The target is a DUF4258 domain-containing protein from Microbacteriaceae, or possibly one domain of it: MEIRPSARKHGISDADIRHAIRHPRVYREVERDGDPQILIIGPAHDGRFLEIVIVPADGPTRVIHADNLRPKWYDLI

The starting binder is an antibody Fv, with heavy and light variable domains: VH: DVKLVESGGGLVKLGGSLKLSCAASGFTLSRYLMSWVRQTPEKRLELVAVIGPVGDSIYYPDTVKGRFTISRDNAQNTLYLQMSSLKSEDTALYYCARANSATSNPAAYWGQGTTLTVSS VL: DVVMTQTPLSLPVSLGDQASISCRSSQSWLSRLTDIGVHWYLQKPGQSPKLLIYKVSNRESGVPDRFSGSGSGTDFTLKISRVEAEDLGVYFCSQSRLFLMTFGGGTKLEIK

Residues are numbered sequentially along each chain, not by an antibody scheme. The site on the target comprises strand residues R25 to V30, I38 and I54, helical residues I21, R22, K72, W73, D75 and L76, and loop residues M1, P24 and A57 to P60. All structures and outcomes here are computed by prediction and comparison, not measured. Each variant is built on the best design so far, called the reference, and is judged against it.

The first variant combines heavy S101N in CDR-H3 with light R32Y/L98Q in CDR-L1 and CDR-L3. The starting binder has no reliable placement on the target, so the old residues have no assignable partners. This variant is predicted to bind worse. Its placement is also uncertain, so contacts cannot explain the decline.

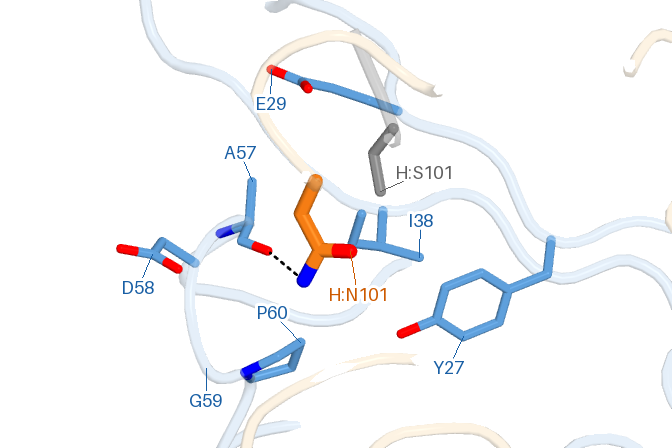
Heavy S101N near target Y27, E29 and D58, with the old side chain gray, the new one orange and target residues blue, as in all close-ups. Only one of the repeated predictions is pictured each time, with dashes for its possible hydrogen bonds; a bond that most other predictions lack is treated as absent in the text.

Heavy Y32L/I58T, in CDR-H1 and CDR-H2, with light L30Y in CDR-L1, moves an aromatic ring from one chain to the other and makes heavy 58 polar. With these substitutions, the binder is expected to grip the target worse. No dependable pose emerges to suggest why.

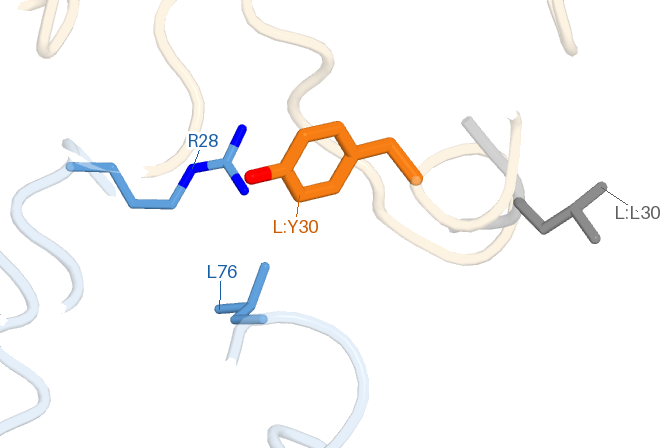
Light L30Y with target R28 and L76, the old binder laid onto the new pose.

Heavy S104D and light L98A add a charge to CDR-H3 and trim a side chain in CDR-L3, again without known partners. The binder bearing them is modelled to engage the target about as tightly as the reference does. It still lacks a settled position, and the starting design is kept.

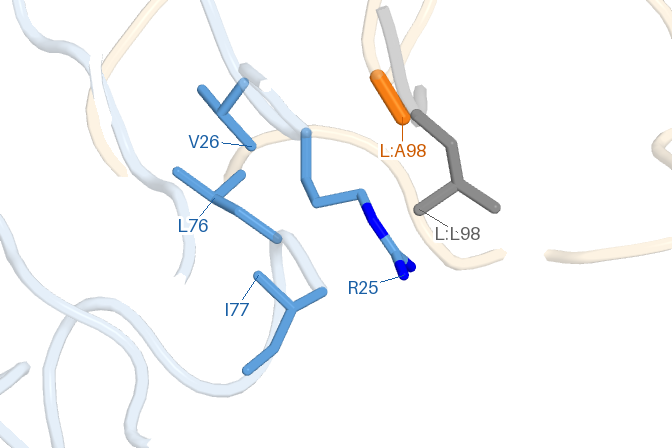
Light L98A with target R25, V26, L76 and I77.

Light L30G/D35E removes a hydrophobic side chain from CDR-L1 and lengthens an acidic one. Here the prediction is for looser binding. Glycine may make the loop more flexible, but neither design is placed well enough to support an explanation.

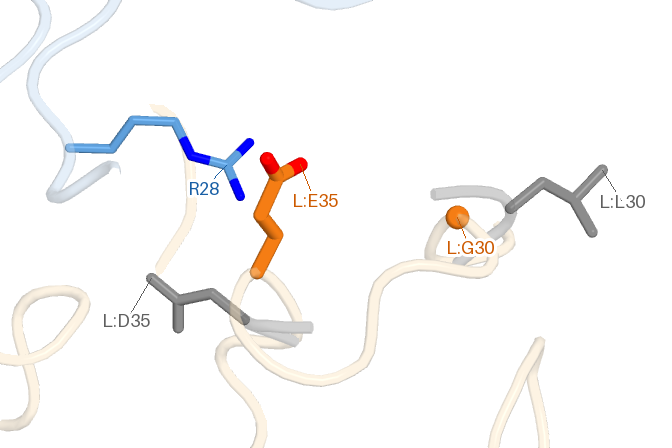
Light L30G/D35E with target R28, the old binder laid onto the new pose.

Light R32N/D35W replaces two charged residues in the same loop with an amide and a large aromatic ring. With this pair, the predicted hold on the target loosens. The pose remains unresolved, and the starting design stays the reference.

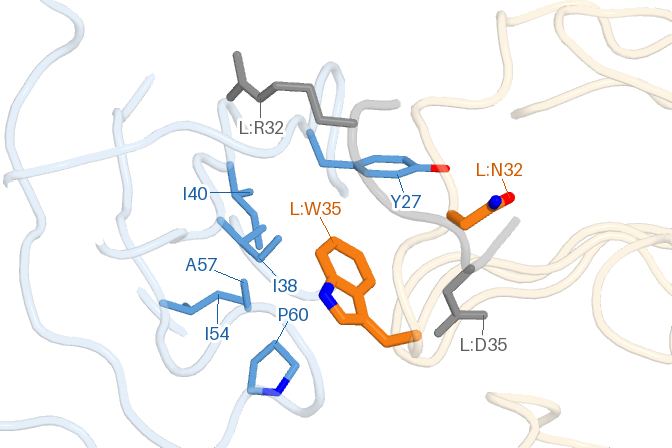
Light R32N/D35W with target Y27, I38, I40 and I54, the old binder laid onto the new pose.

Light T34L/V38L/F99V puts two leucines in CDR-L1 and a smaller, β-branched residue in CDR-L3, at positions with no established contacts. This variant is predicted to bind far better, and a credible pose appears. Light L34 lies against target R28, V30, W73 and L76. Light V99 rests along target P24 to Y27 and makes a main-chain to main-chain hydrogen bond with R25, while light L38 has no consistent partner. Leucine plausibly suits the hydrophobic patch better than polar threonine, and valine favors the extended backbone needed to pair with a strand, although no substitution is tested alone. The variant becomes the reference.

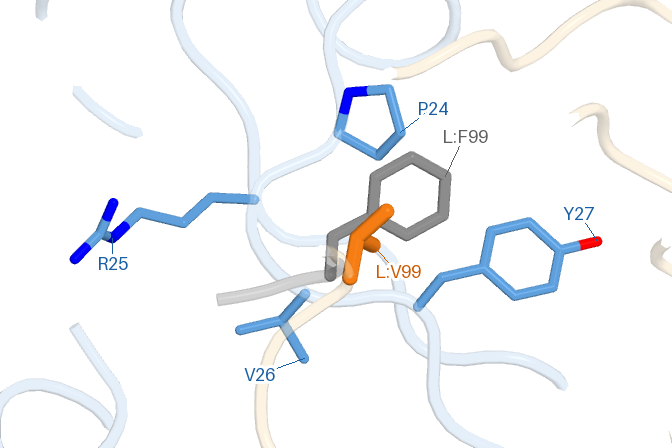
Light F99V with target P24, R25, V26 and Y27.

Heavy R31Y and light L33M alter two residues that now have partners: heavy R31 forms a salt bridge with target D58, and light L33 sits against target K72 and W73. With these substitutions, the binder is expected to grip the target far worse. It can no longer be placed reliably. Tyrosine cannot supply the positive charge, and flexible methionine may fit less snugly than leucine, so either could be responsible.

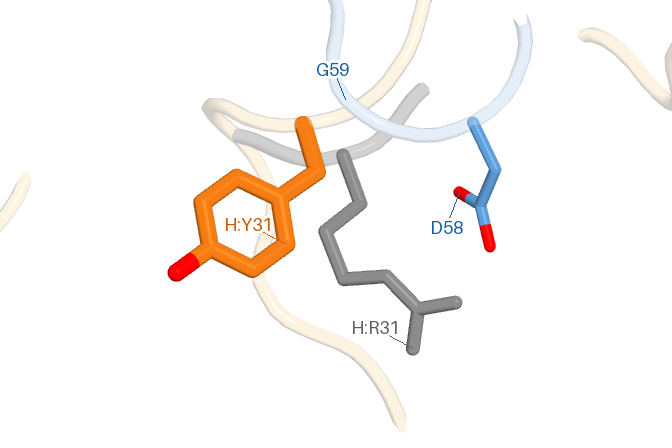
Heavy R31Y with target D58 and G59, the variant laid onto the earlier design's pose.

In heavy D56G/I58Q/S104I, the old D56 contacts target M1, I58 grazes target R22 and P24, and S104 grazes target R28 and E29. The binder bearing these changes is modelled to engage the target far less tightly than the reference does. Heavy Q58 gains a hydrogen bond between its backbone and that of target R22, and heavy I104 meets target R28. However, heavy G56 only brushes target R22, and heavy S57 loses its packing on target Y27. A disturbed CDR-H2 may cost more than the new contacts return.

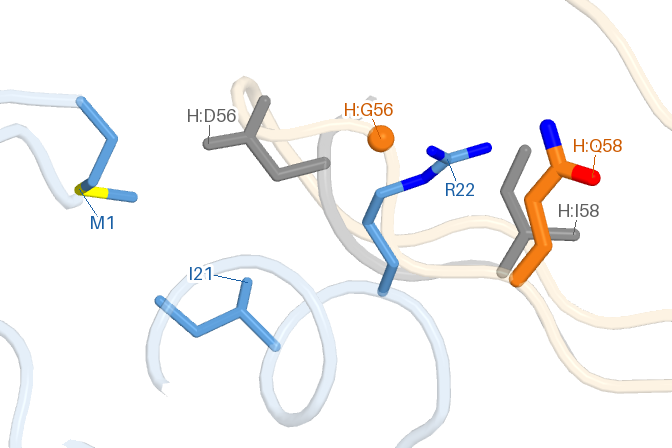
Heavy D56G/I58Q with target M1, I21 and R22.

Heavy S57Y/S104H is next paired with light R97K. Heavy S57 hydrogen-bonds to the backbone of target I21 and lies against P24 and Y27, whereas heavy S104 makes only glancing contact. Light R97 hydrogen-bonds to the backbone of target D75 and L76 and packs against L76. The prediction is for far looser binding. Heavy Y57 keeps the packing but not the hydrogen bond, heavy H104 finds no stable partner, and light K97 loses the bond to target L76. Light L30 gains contact with target D75, while light V99 leaves target Y27. One likely cost is that tyrosine holds its hydroxyl too far out to replace that of serine.

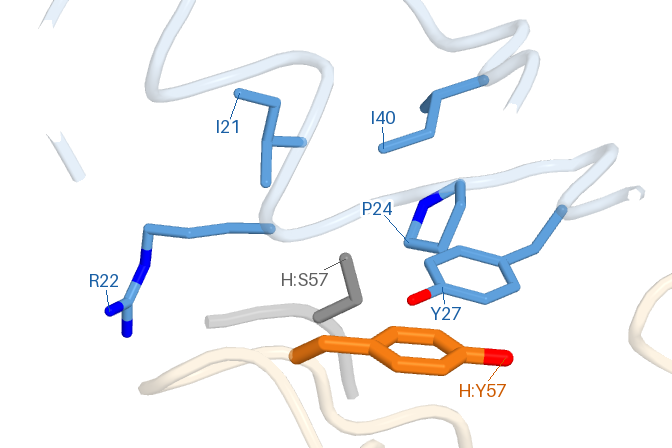
Heavy S57Y with target I21, R22, P24, Y27 and I40.

Heavy D56G/S57V with light R97K revisits residues that contact target M1, I21, P24, Y27, D75 and L76. With this combination, the predicted hold loosens greatly. Heavy V57 lies against target I21 and Y27 but has no hydroxyl to offer the backbone. Heavy G56 and light K97 behave as before. The repeated loss of the bond to target I21 suggests a need for serine at heavy 57, though the accompanying substitutions may share the cost.

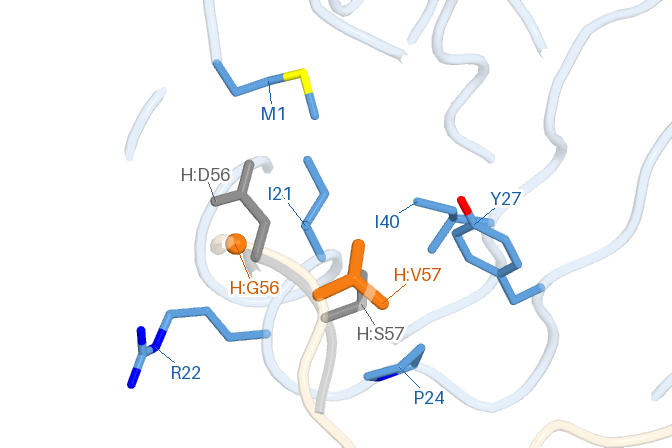
Heavy D56G/S57V with target M1, I21, R22, P24 and Y27.

Light D35E/S96K acts around target R28, which hydrogen-bonds to the backbone of light D35 and is lightly touched by light S96. This variant is predicted to bind far worse, and its pose becomes uncertain. Lysine may be repelled by the target arginine, and glutamate may unsettle CDR-L1 even though the original bond uses the backbone.

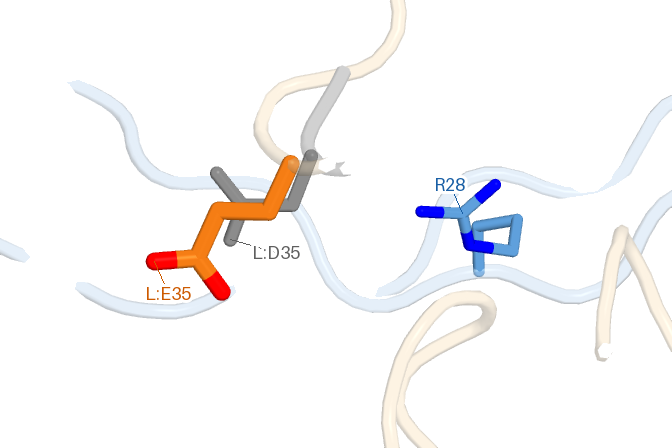
Light D35E with target R28, the variant laid onto the earlier design's pose.

Light S31N/R97K changes a serine with no regular partner and the arginine that binds the backbone of target D75 and L76. With these substitutions, the binder is expected to grip the target better. Light N31 hydrogen-bonds to target D75 and the backbone of K72, and packs against W73 and D75. Light K97 retains only its packing on target L76. Elsewhere, heavy V54 reaches target M1, the backbone of light S96 bonds to target R28, and light V99 loses packing on target P24, V26 and Y27. The longer reach of asparagine is the likelier source of the gain, since lysine adds no contact, but it is not isolated. Light R97K is evidently compatible with an improved prediction, and both substitutions enter the reference.

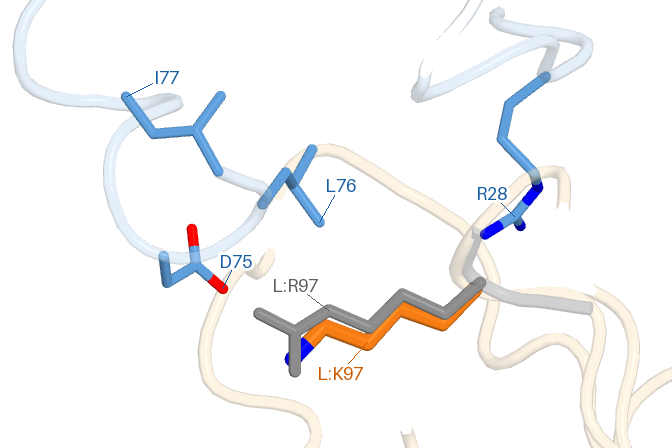
Light R97K with target R28, D75, L76 and I77.

Heavy G52F/A102T enlarges a CDR-H2 glycine with no lasting contact and a CDR-H3 alanine that just reaches target E29. The binder bearing them is modelled to engage the target more tightly than the reference does. Heavy F52 covers target P24 and Y27, and heavy T102 packs against and hydrogen-bonds to target D58. Heavy V54 also gains target Y27, heavy D56 gains target R22, and heavy T103 bonds to target E29. Heavy L33 gives up target Y27, and light S96 its bond to target R28. A ring against proline and tyrosine and a hydroxyl beside a carboxylate are both plausible gains, and the pair is carried forward.

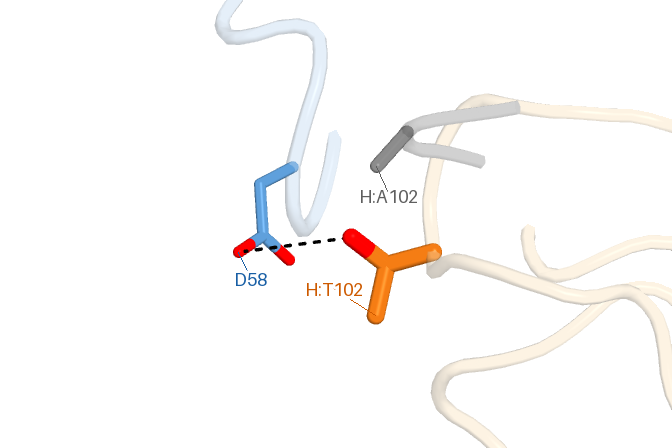
Heavy A102T with target D58, the old binder laid onto the new pose.

Heavy S57D and light L33V replace the serine that contacts target I21 and P24 and the leucine on target K72 and W73. The prediction is for far looser binding, with no trustworthy pose. Charged aspartate cannot donate a hydrogen bond to a backbone carbonyl, and valine may be too short to cover the tryptophan. The two effects cannot be separated.

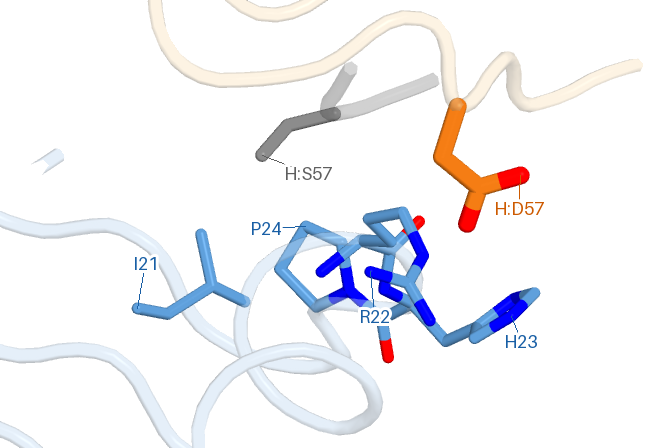
Heavy S57D with target I21, R22, H23 and P24.

Light L30I/S96D changes residues that only skim target D75 and R28, respectively. With this pair, the predicted hold is essentially unchanged. Light I30 packs against target D75, and light D96 forms a salt bridge and a backbone hydrogen bond with target R28. Meanwhile, heavy S57 loses target P24 and heavy T103 loses target E29, so gains on one chain may be offset on the other. The reference is retained.

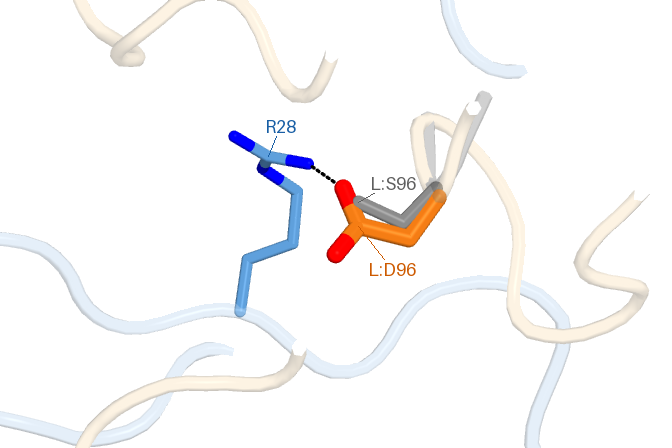
Light S96D with target R28.

Heavy T103L is combined with light L30Y. Heavy T103 hydrogen-bonds to target E29 and packs against E29, A57 and D58, while light L30 is marginal to target D75. This variant is predicted to bind worse. Light Y30 remains marginal, and heavy L103 shifts to target Y27 and R28. Heavy S57 gains contact with target R22, but hydrogen bonds are lost from heavy T102 to target D58 and from heavy N105 to the backbone of target Y27. Leucine probably disrupts the polar contacts of CDR-H3, although light L30Y also appeared in an earlier decline and may contribute.

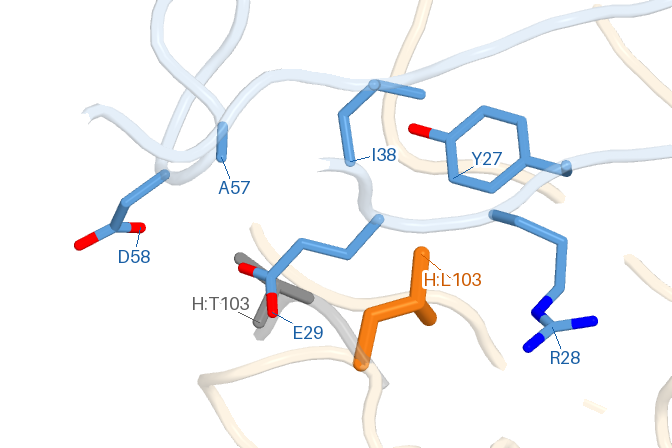
Heavy T103L with target Y27, R28, E29, A57 and D58.

The best design overall carries heavy G52F/A102T and light S31N/T34L/V38L/R97K/F99V, and is predicted to bind far better than the starting binder, with a well-defined interface: VH: DVKLVESGGGLVKLGGSLKLSCAASGFTLSRYLMSWVRQTPEKRLELVAVIFPVGDSIYYPDTVKGRFTISRDNAQNTLYLQMSSLKSEDTALYYCARANSTTSNPAAYWGQGTTLTVSS VL: DVVMTQTPLSLPVSLGDQASISCRSSQSWLNRLLDIGLHWYLQKPGQSPKLLIYKVSNRESGVPDRFSGSGSGTDFTLKISRVEAEDLGVYFCSQSKLVLMTFGGGTKLEIK

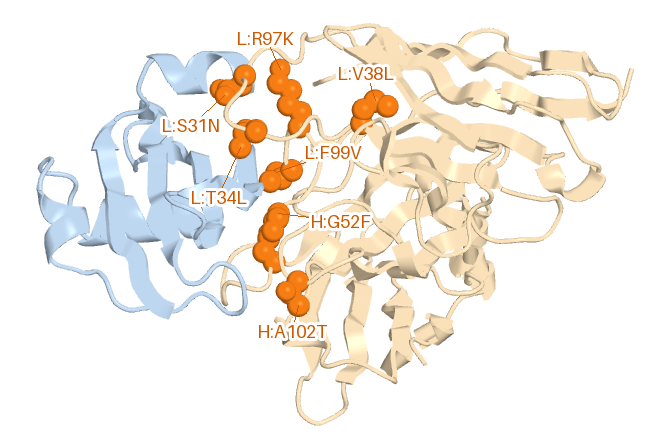
The final complex, with the target pale blue, the binder pale orange and side chains that differ from the start as orange spheres.

The predictions favor hydrophobic packing supported by short polar side chains, with the caveat that every substitution was assessed alongside others. On the light chain, they favor leucines at 33 and 34 around target W73, asparagine at 31 by target K72 and D75, and aspartate at 35, whose backbone bonds to target R28. Valine at light 99 pairs with the backbone of target R25 and, in the final model, again lies along P24 to Y27. Light 97 accommodates lysine against target L76.

On the heavy chain, the predictions favor an aromatic ring at 52 over target P24 and Y27, and serine at 57 for the backbone of target I21. The acidic target residues E29 and D58 are met by arginine at heavy 31 and threonines at 102 and 103, while heavy N105 bonds to the backbone of target Y27. The changes they disfavor, each in combination, are removing the charge of heavy R31, placing glycine at heavy 56, replacing heavy S57 or T103, altering light L33 or D35, and putting lysine at light 96 beside target R28. A new contact appears to help only when the existing ones are largely preserved.